User: What surface of bacterial D,D-heptose 1,7-bisphosphate phosphatase does this 75-residue minibinder cover?

Target: MKLPAIFLDRDGVINEKLPEGKYVTKWEEFTFLPGVFEALHRLKNGGFLIIVVTNQRAVAKGLISMKELEKIHRLMVQEIQRNGGDIDGIYVCPHDDSDDCFCRKPKPGLILQAIEDFEKRNILIDVNKSYLIGDSIRDILAGKKVGLSTIKLGSDYCSADYHFDSLLEAVKYILSNAN

Starting binder: MKLPKDKKDKKMLVDLIRLIIELIESNSEEYKKYLKLSPEERSQRLKKYGFKDFMDLGEWVMKNKNSPEIKKYLQ

Here is the predicted structure of the unmutated complex.
Amino acid sequence: MKLPAIFLDRDGVINEKLPEGKYVTKWEEFTFLPGVFEALHRLKNGGFLIIVVTNQRAVAKGLISMKELEKIHRLMVQEIQRNGGDIDGIYVCPHDDSDDCFCRKPKPGLILQAIEDFEKRNILIDVNKSYLIGDSIRDILAGKKVGLSTIKLGSDYCSADYHFDSLLEAVKYILSNAN
Amino acid sequence: MKLPKDKKDKKMLVDLIRLIIELIESNSEEYKKYLKLSPEERSQRLKKYGFKDFMDLGEWVMKNKNSPEIKKYLQ
């Protein structure tokens, strides 16, 4: 079975970004951005796989454990589900730049891992009909390395294929073009 | 890992290594060709050289791509 996918950054796309140098390390610091629940509900109804790919440098810095981060992500998914959406996969890079890993965006490792994992479940991600949505150039470059269409959120322009102010606006565009 | 020296096995491993290097450098053309192979064929190629999955290959390449041994092997 071949399905389109939306690869989402977490910070600045699903939840509010904290000031530079600050990280979401507990659930109380996690705030959903406006329109996210409606956006994810629409994507689910549109038949898209919804896959989170996120750099979480706070783990490398010892500010949160992988177990604590997993708890935050379970609570995040629960709230999304209560509001009619879903998340089909979550992929985390726990490294800092100095770790020289393959998974930290703009490297494509998290996206490639997701594609491979779904294929093992007999689900082929249709890369040509799939998008990466992020709020930073790092996200956009990771998507481009794999050949995904790229959407940048926020006011700053970059080399992304499309630019929108919010996830909901991006989703409306995506769904109007799926027709 | 043990680098194969015979021409056929070397070519297959070199192709996998170059695929990762090119992805890092924002060239997905070899990756797109790789995706035309069946999932079973892709898995078999990775396992032949002791890689569990594509992430395992990628991490190995990141650690080794700049070593004199690998640079010479890719020539």

Model: It covers a loop bearing F102, a helical stretch running through L112 to K120, and a neighboring patch at K145 and V146. Here, residues numbered 100 or higher are the target's, and lower numbers are the binder's. All structures and binding outcomes are computational estimates, with nothing measured. Each trial is compared with the parent sequence, the best design up to that point.

User: What does G58→R do?

Model: It scores far below the parent sequence. G58, in helix 4, only grazes F102, and with arginine no reliable complex is predicted. There may be too little room for a long, charged side chain.

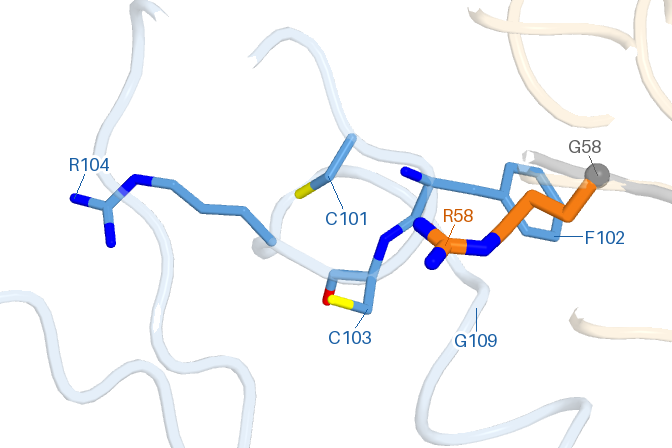
G58→R overlaid on the parent pose near F102 and G109, with the old side chain gray, the new one orange and target residues blue. These views use one predicted model apiece and draw its polar contacts as dashes; only those that persist from model to model count as bonds in the text.

User: And D53→Y?

Model: The calculation rates it about level with the parent sequence. Tyrosine rests against K120, whereas the loop aspartate sits near the similarly charged E116. Relieving that repulsion apparently matters little, and D53 stays.

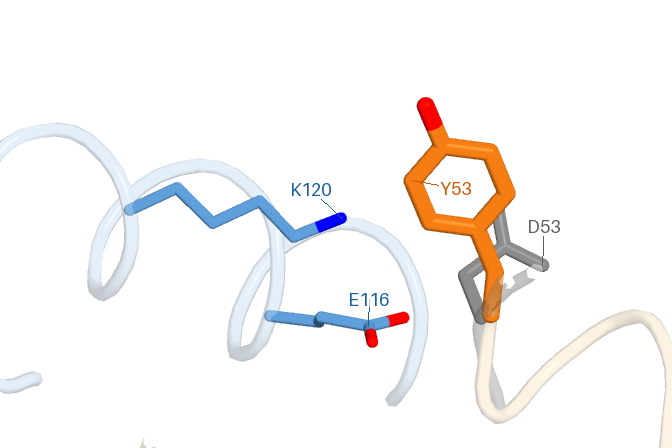
D53→Y with target E116 and K120.

User: How about L23→N?

Model: It is predicted to diminish binding sharply. L23, in helix 1, lies against L112, and the variant has no dependable pose. A small polar amide is probably a poor partner for that hydrophobic side chain.

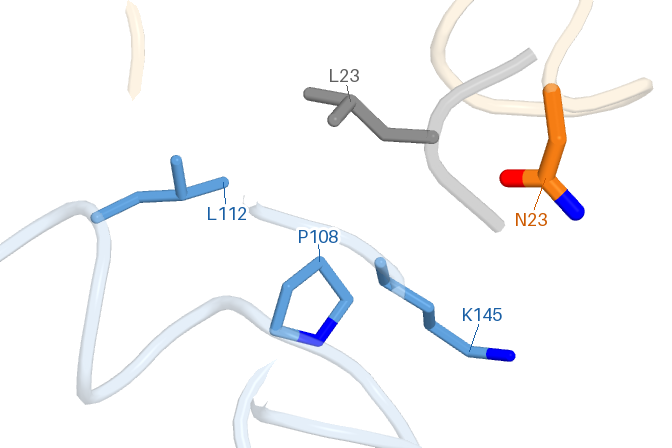
L23→N overlaid on the parent pose near P108, L112 and K145.

User: What about I24→M?

Model: The calculation favors it, so it joins the parent sequence. Isoleucine in helix 1 touches F102 and makes a backbone hydrogen bond to K145. Methionine packs against F102, K107, P108 and K145. Its flexible reach seems to outweigh losing that bond, E59's hydrogen bond to the F102 backbone and M62's contact with K107.

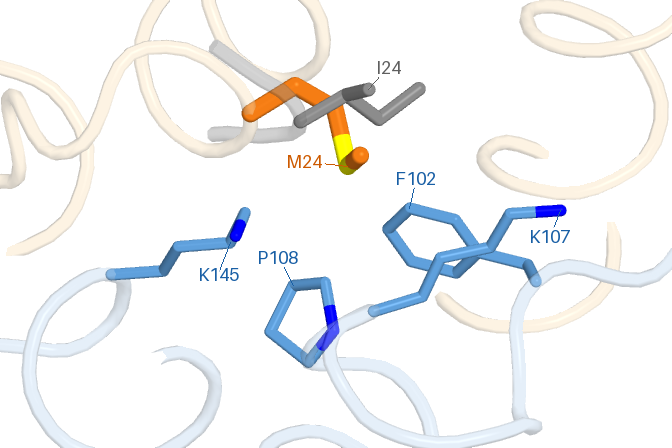
I24→M with F102, K107, P108 and K145.

User: What if D53→L and F54→I come together?

Model: The pair scores far below the parent sequence. D53 only brushes Q113 and E116, while F54, in helix 4, packs against L112 and hydrogen-bonds through its backbone to E116. No trustworthy pose emerges for the variant. Losing the ring is a plausible cause, but neither mutation is isolated.

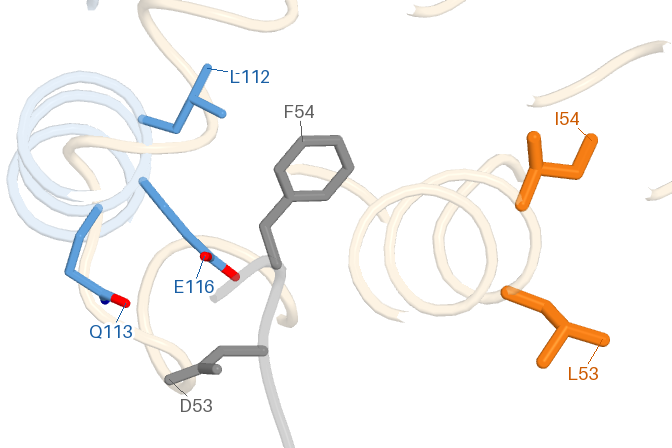
D53→L and F54→I overlaid on the parent pose near L112, Q113 and E116.

User: How does M55→D fare?

Model: It is strongly disfavored by the calculation. This helix 4 methionine nestles among F102, C103, G109, L110 and Q113, and aspartate leaves the binder's placement uncertain. A short, charged group likely suits this largely nonpolar pocket poorly.

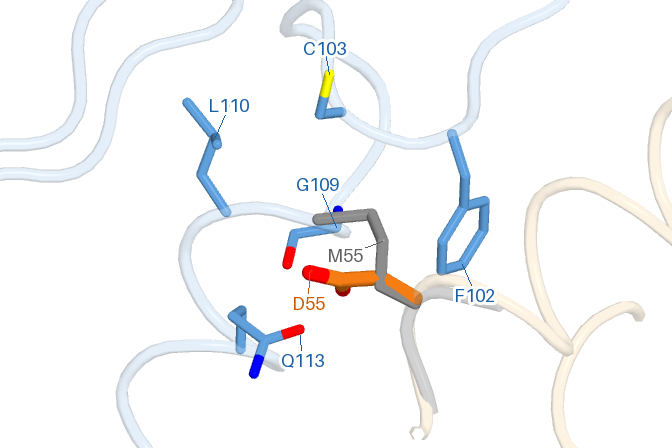
M55→D overlaid on the parent pose near F102, C103, G109 and L110.

User: And P39→Y?

Model: This mutation is predicted to boost binding and is carried forward. Proline in helix 3 touches E119, and tyrosine extends the contact to K120. Its broad ring may cover the carbon portions of these charged side chains.

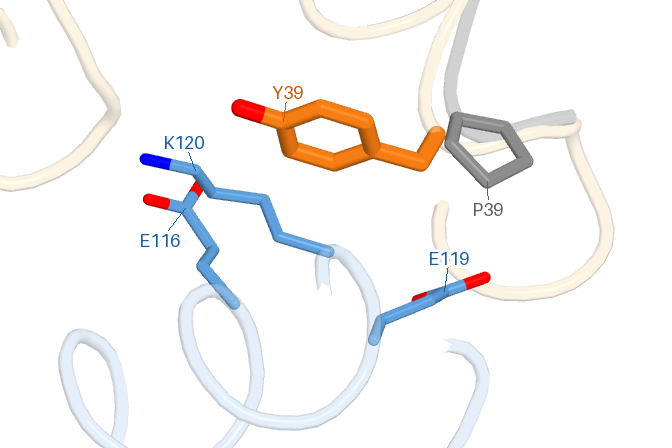
P39→Y with E116, E119 and K120.

User: What happens with G58→V?

Model: It scores below the parent sequence. Glycine's light touch on F102 becomes a light touch on L112. Y31 gains V146, M55 gains L112 and D53 forms a salt bridge with K120, but I20 and M24 both lose F102, and M24 loses K107. The added bulk seems to shift the binder.

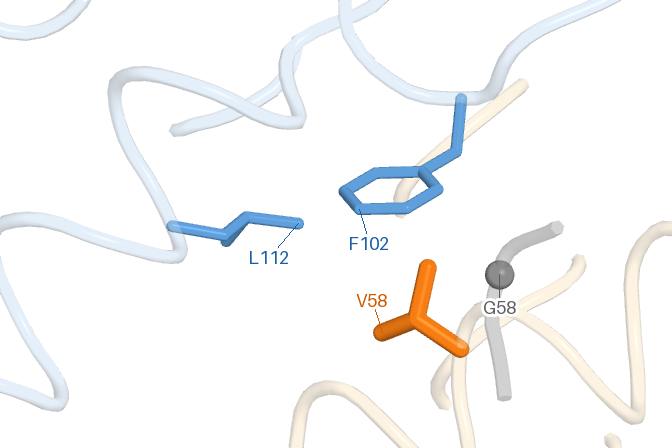
G58→V with F102 and L112.

User: What about K32→Q?

Model: The calculation disfavors it heavily. Lysine in helix 2 hydrogen-bonds to N128, while the shorter glutamine bonds to the V146 backbone. Y31 and E59 gain contacts, but L23 loses L112, and M24 loses P108 and K145. Lysine's reach may help keep helix 1 seated.

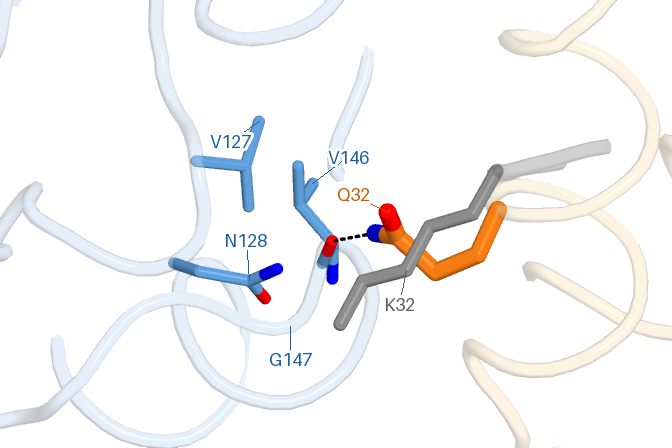
K32→Q with N128 and V146.

User: And S26→P?

Model: A large drop in binding is predicted. The loop serine rests on K145, whereas proline finds no stable partner. Although Y31 gains V146, L23 loses L112, M24 loses K145 and S28 loses V146. Proline's rigid backbone may distort the turn between helices 1 and 2.

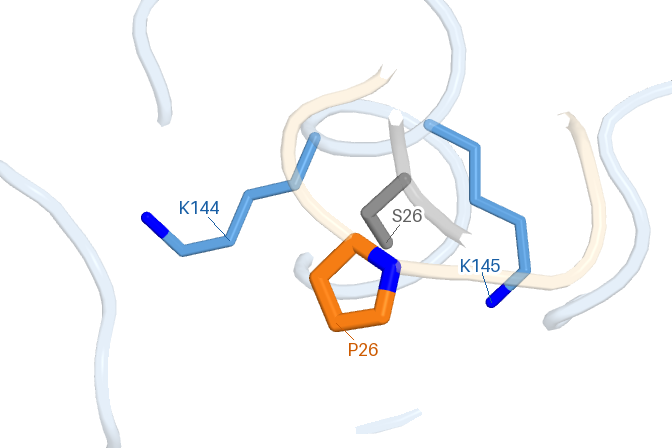
S26→P with K144 and K145.

User: How do F54→Y and E59→L do together?

Model: They score above the parent sequence, and both are kept. Tyrosine preserves the packing on L112 and E116, though not the backbone hydrogen bond. At 59, in helix 4, leucine trades glutamate's F102 contact for D100 and C101, plausibly a better fit beside an acidic residue. Y31 gains V146 and R42 forms a salt bridge with E116, while M24 loses K107. Neither mutation can be credited alone.

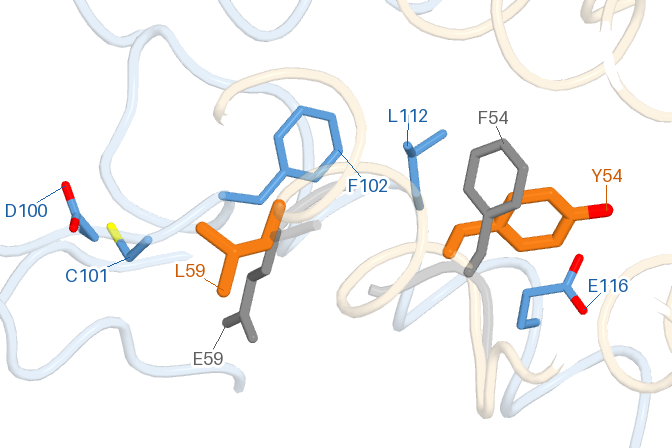
F54→Y and E59→L with D100, C101, L112 and E116.

User: What about Y54→H with G58→I?

Model: This combination is strongly disfavored by the calculation. Histidine touches and hydrogen-bonds to E116 but gives up L112. Isoleucine reaches F102 and L112, yet I20 and M24 lose F102, M24 loses K145, and D53 nears the like charge of E116. Crowding at 58 could contribute, as could the smaller ring at 54.

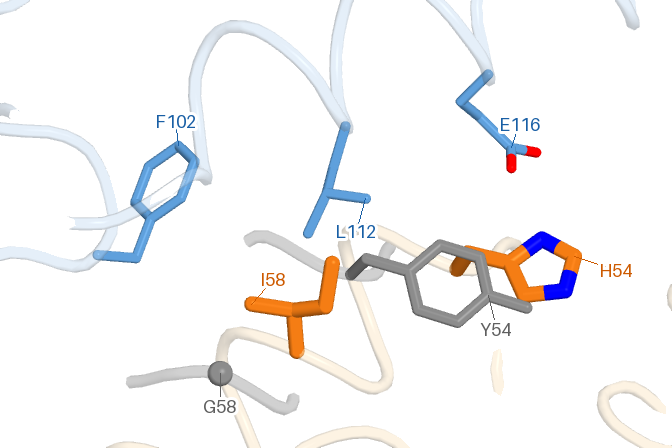
Y54→H and G58→I with F102, L112 and E116.

User: And L23→Y?

Model: It falls far below the parent sequence. Leucine's packing on L112 gives way to a complex that cannot be modelled reliably. Taken with asparagine, this suggests the site needs both moderate size and nonpolar character.

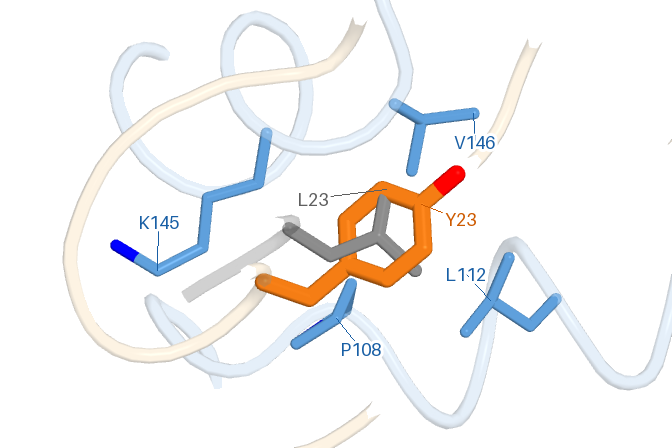
L23→Y near P108, L112, K145 and V146.

User: What does G58→R do in the current parent sequence?

Model: It is again predicted to diminish binding greatly. Glycine still just skims F102, and arginine again yields no credible pose. The intervening mutations apparently open no room for it.

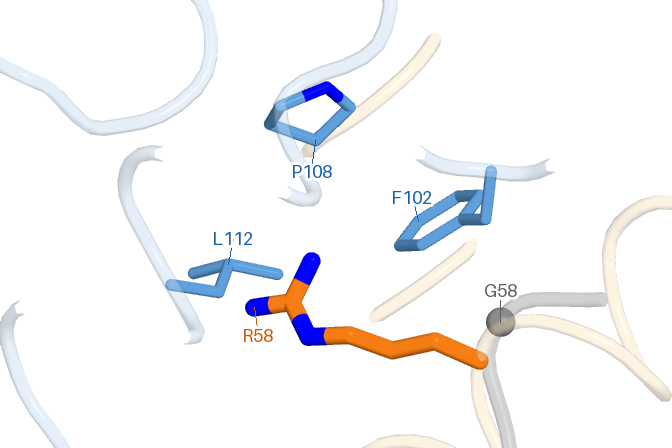
G58→R overlaid on the parent pose near F102, P108 and L112.

User: How about Y54→I with G58→V?

Model: The pair scores well below the parent sequence, a large drop. Isoleucine keeps E116 but loses L112. Valine packs on F102, while I20 and M24 lose it, as with G58→V alone. New backbone hydrogen bonds from M24 and S28 to K145 do not appear to compensate, and either mutation may contribute.

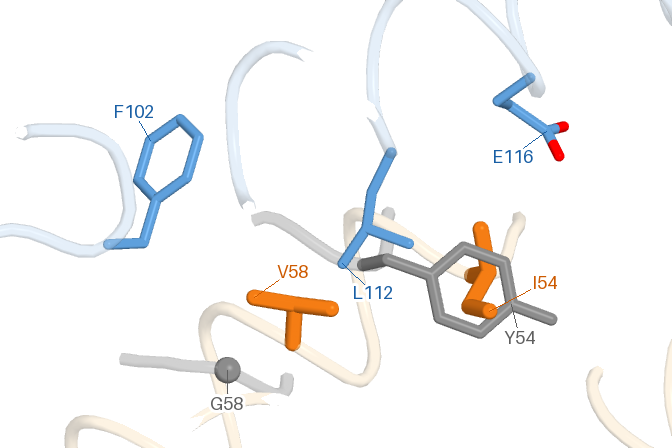
Y54→I and G58→V with F102, L112 and E116.

User: And M55→D in this parent sequence?

Model: The calculation again disfavors it by a wide margin. Methionine packs against C103, G109 and L110, whereas aspartate touches only F102. M62 gains K107, but leaving the pocket unfilled probably costs more.

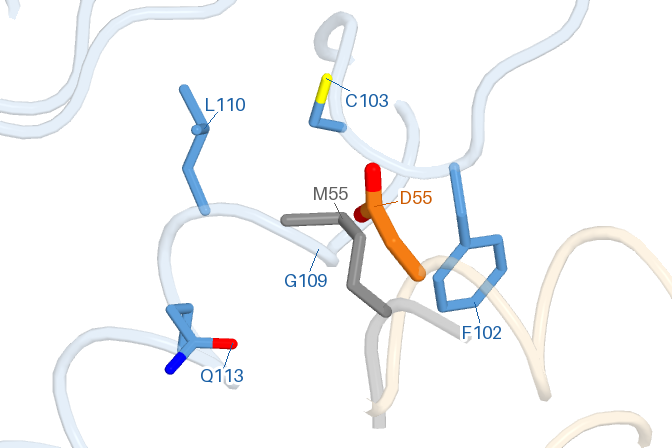
M55→D with F102, C103, G109 and L110.

User: Which design is best overall?

Model: The one carrying I24→M, P39→Y, F54→Y and E59→L. It scores far above the start, and its interface is predicted with confidence.

Final binder: MKLPKDKKDKKMLVDLIRLIIELMESNSEEYKKYLKLSYEERSQRLKKYGFKDYMDLGLWVMKNKNSPEIKKYLQ

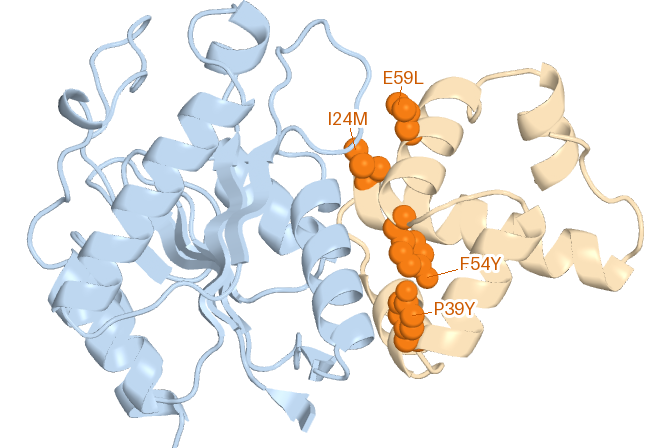
The final complex, with the target pale blue, the binder pale orange and the side chains that differ from the start as orange spheres.

User: What does this target want from a binder?

Model: The predictions favor a closely fitted hydrophobic center. I20, M24 and M62 meet F102, while L23, Y31 and an aromatic ring at 54 cover L112. Long, flexible methionines suit 24, which reaches P108 and K145, and 55, which sits against C103, G109 and L110. Position 58 does best as glycine.

At the rim, they favor serine at 26 beside K145, lysine at 32 reaching N128, and tyrosine at 39 across E116, E119 and K120. The best design also has R42 pairing with the target's glutamates and L59 against D100 and C101, though neither is tested alone.

The calculation argues against added bulk at 58, aspartate at 55, polar or oversized residues at 23, proline at 26 and glutamine at 32. Replacing the six-membered ring at 54 also looks risky, although that evidence comes only from paired mutations.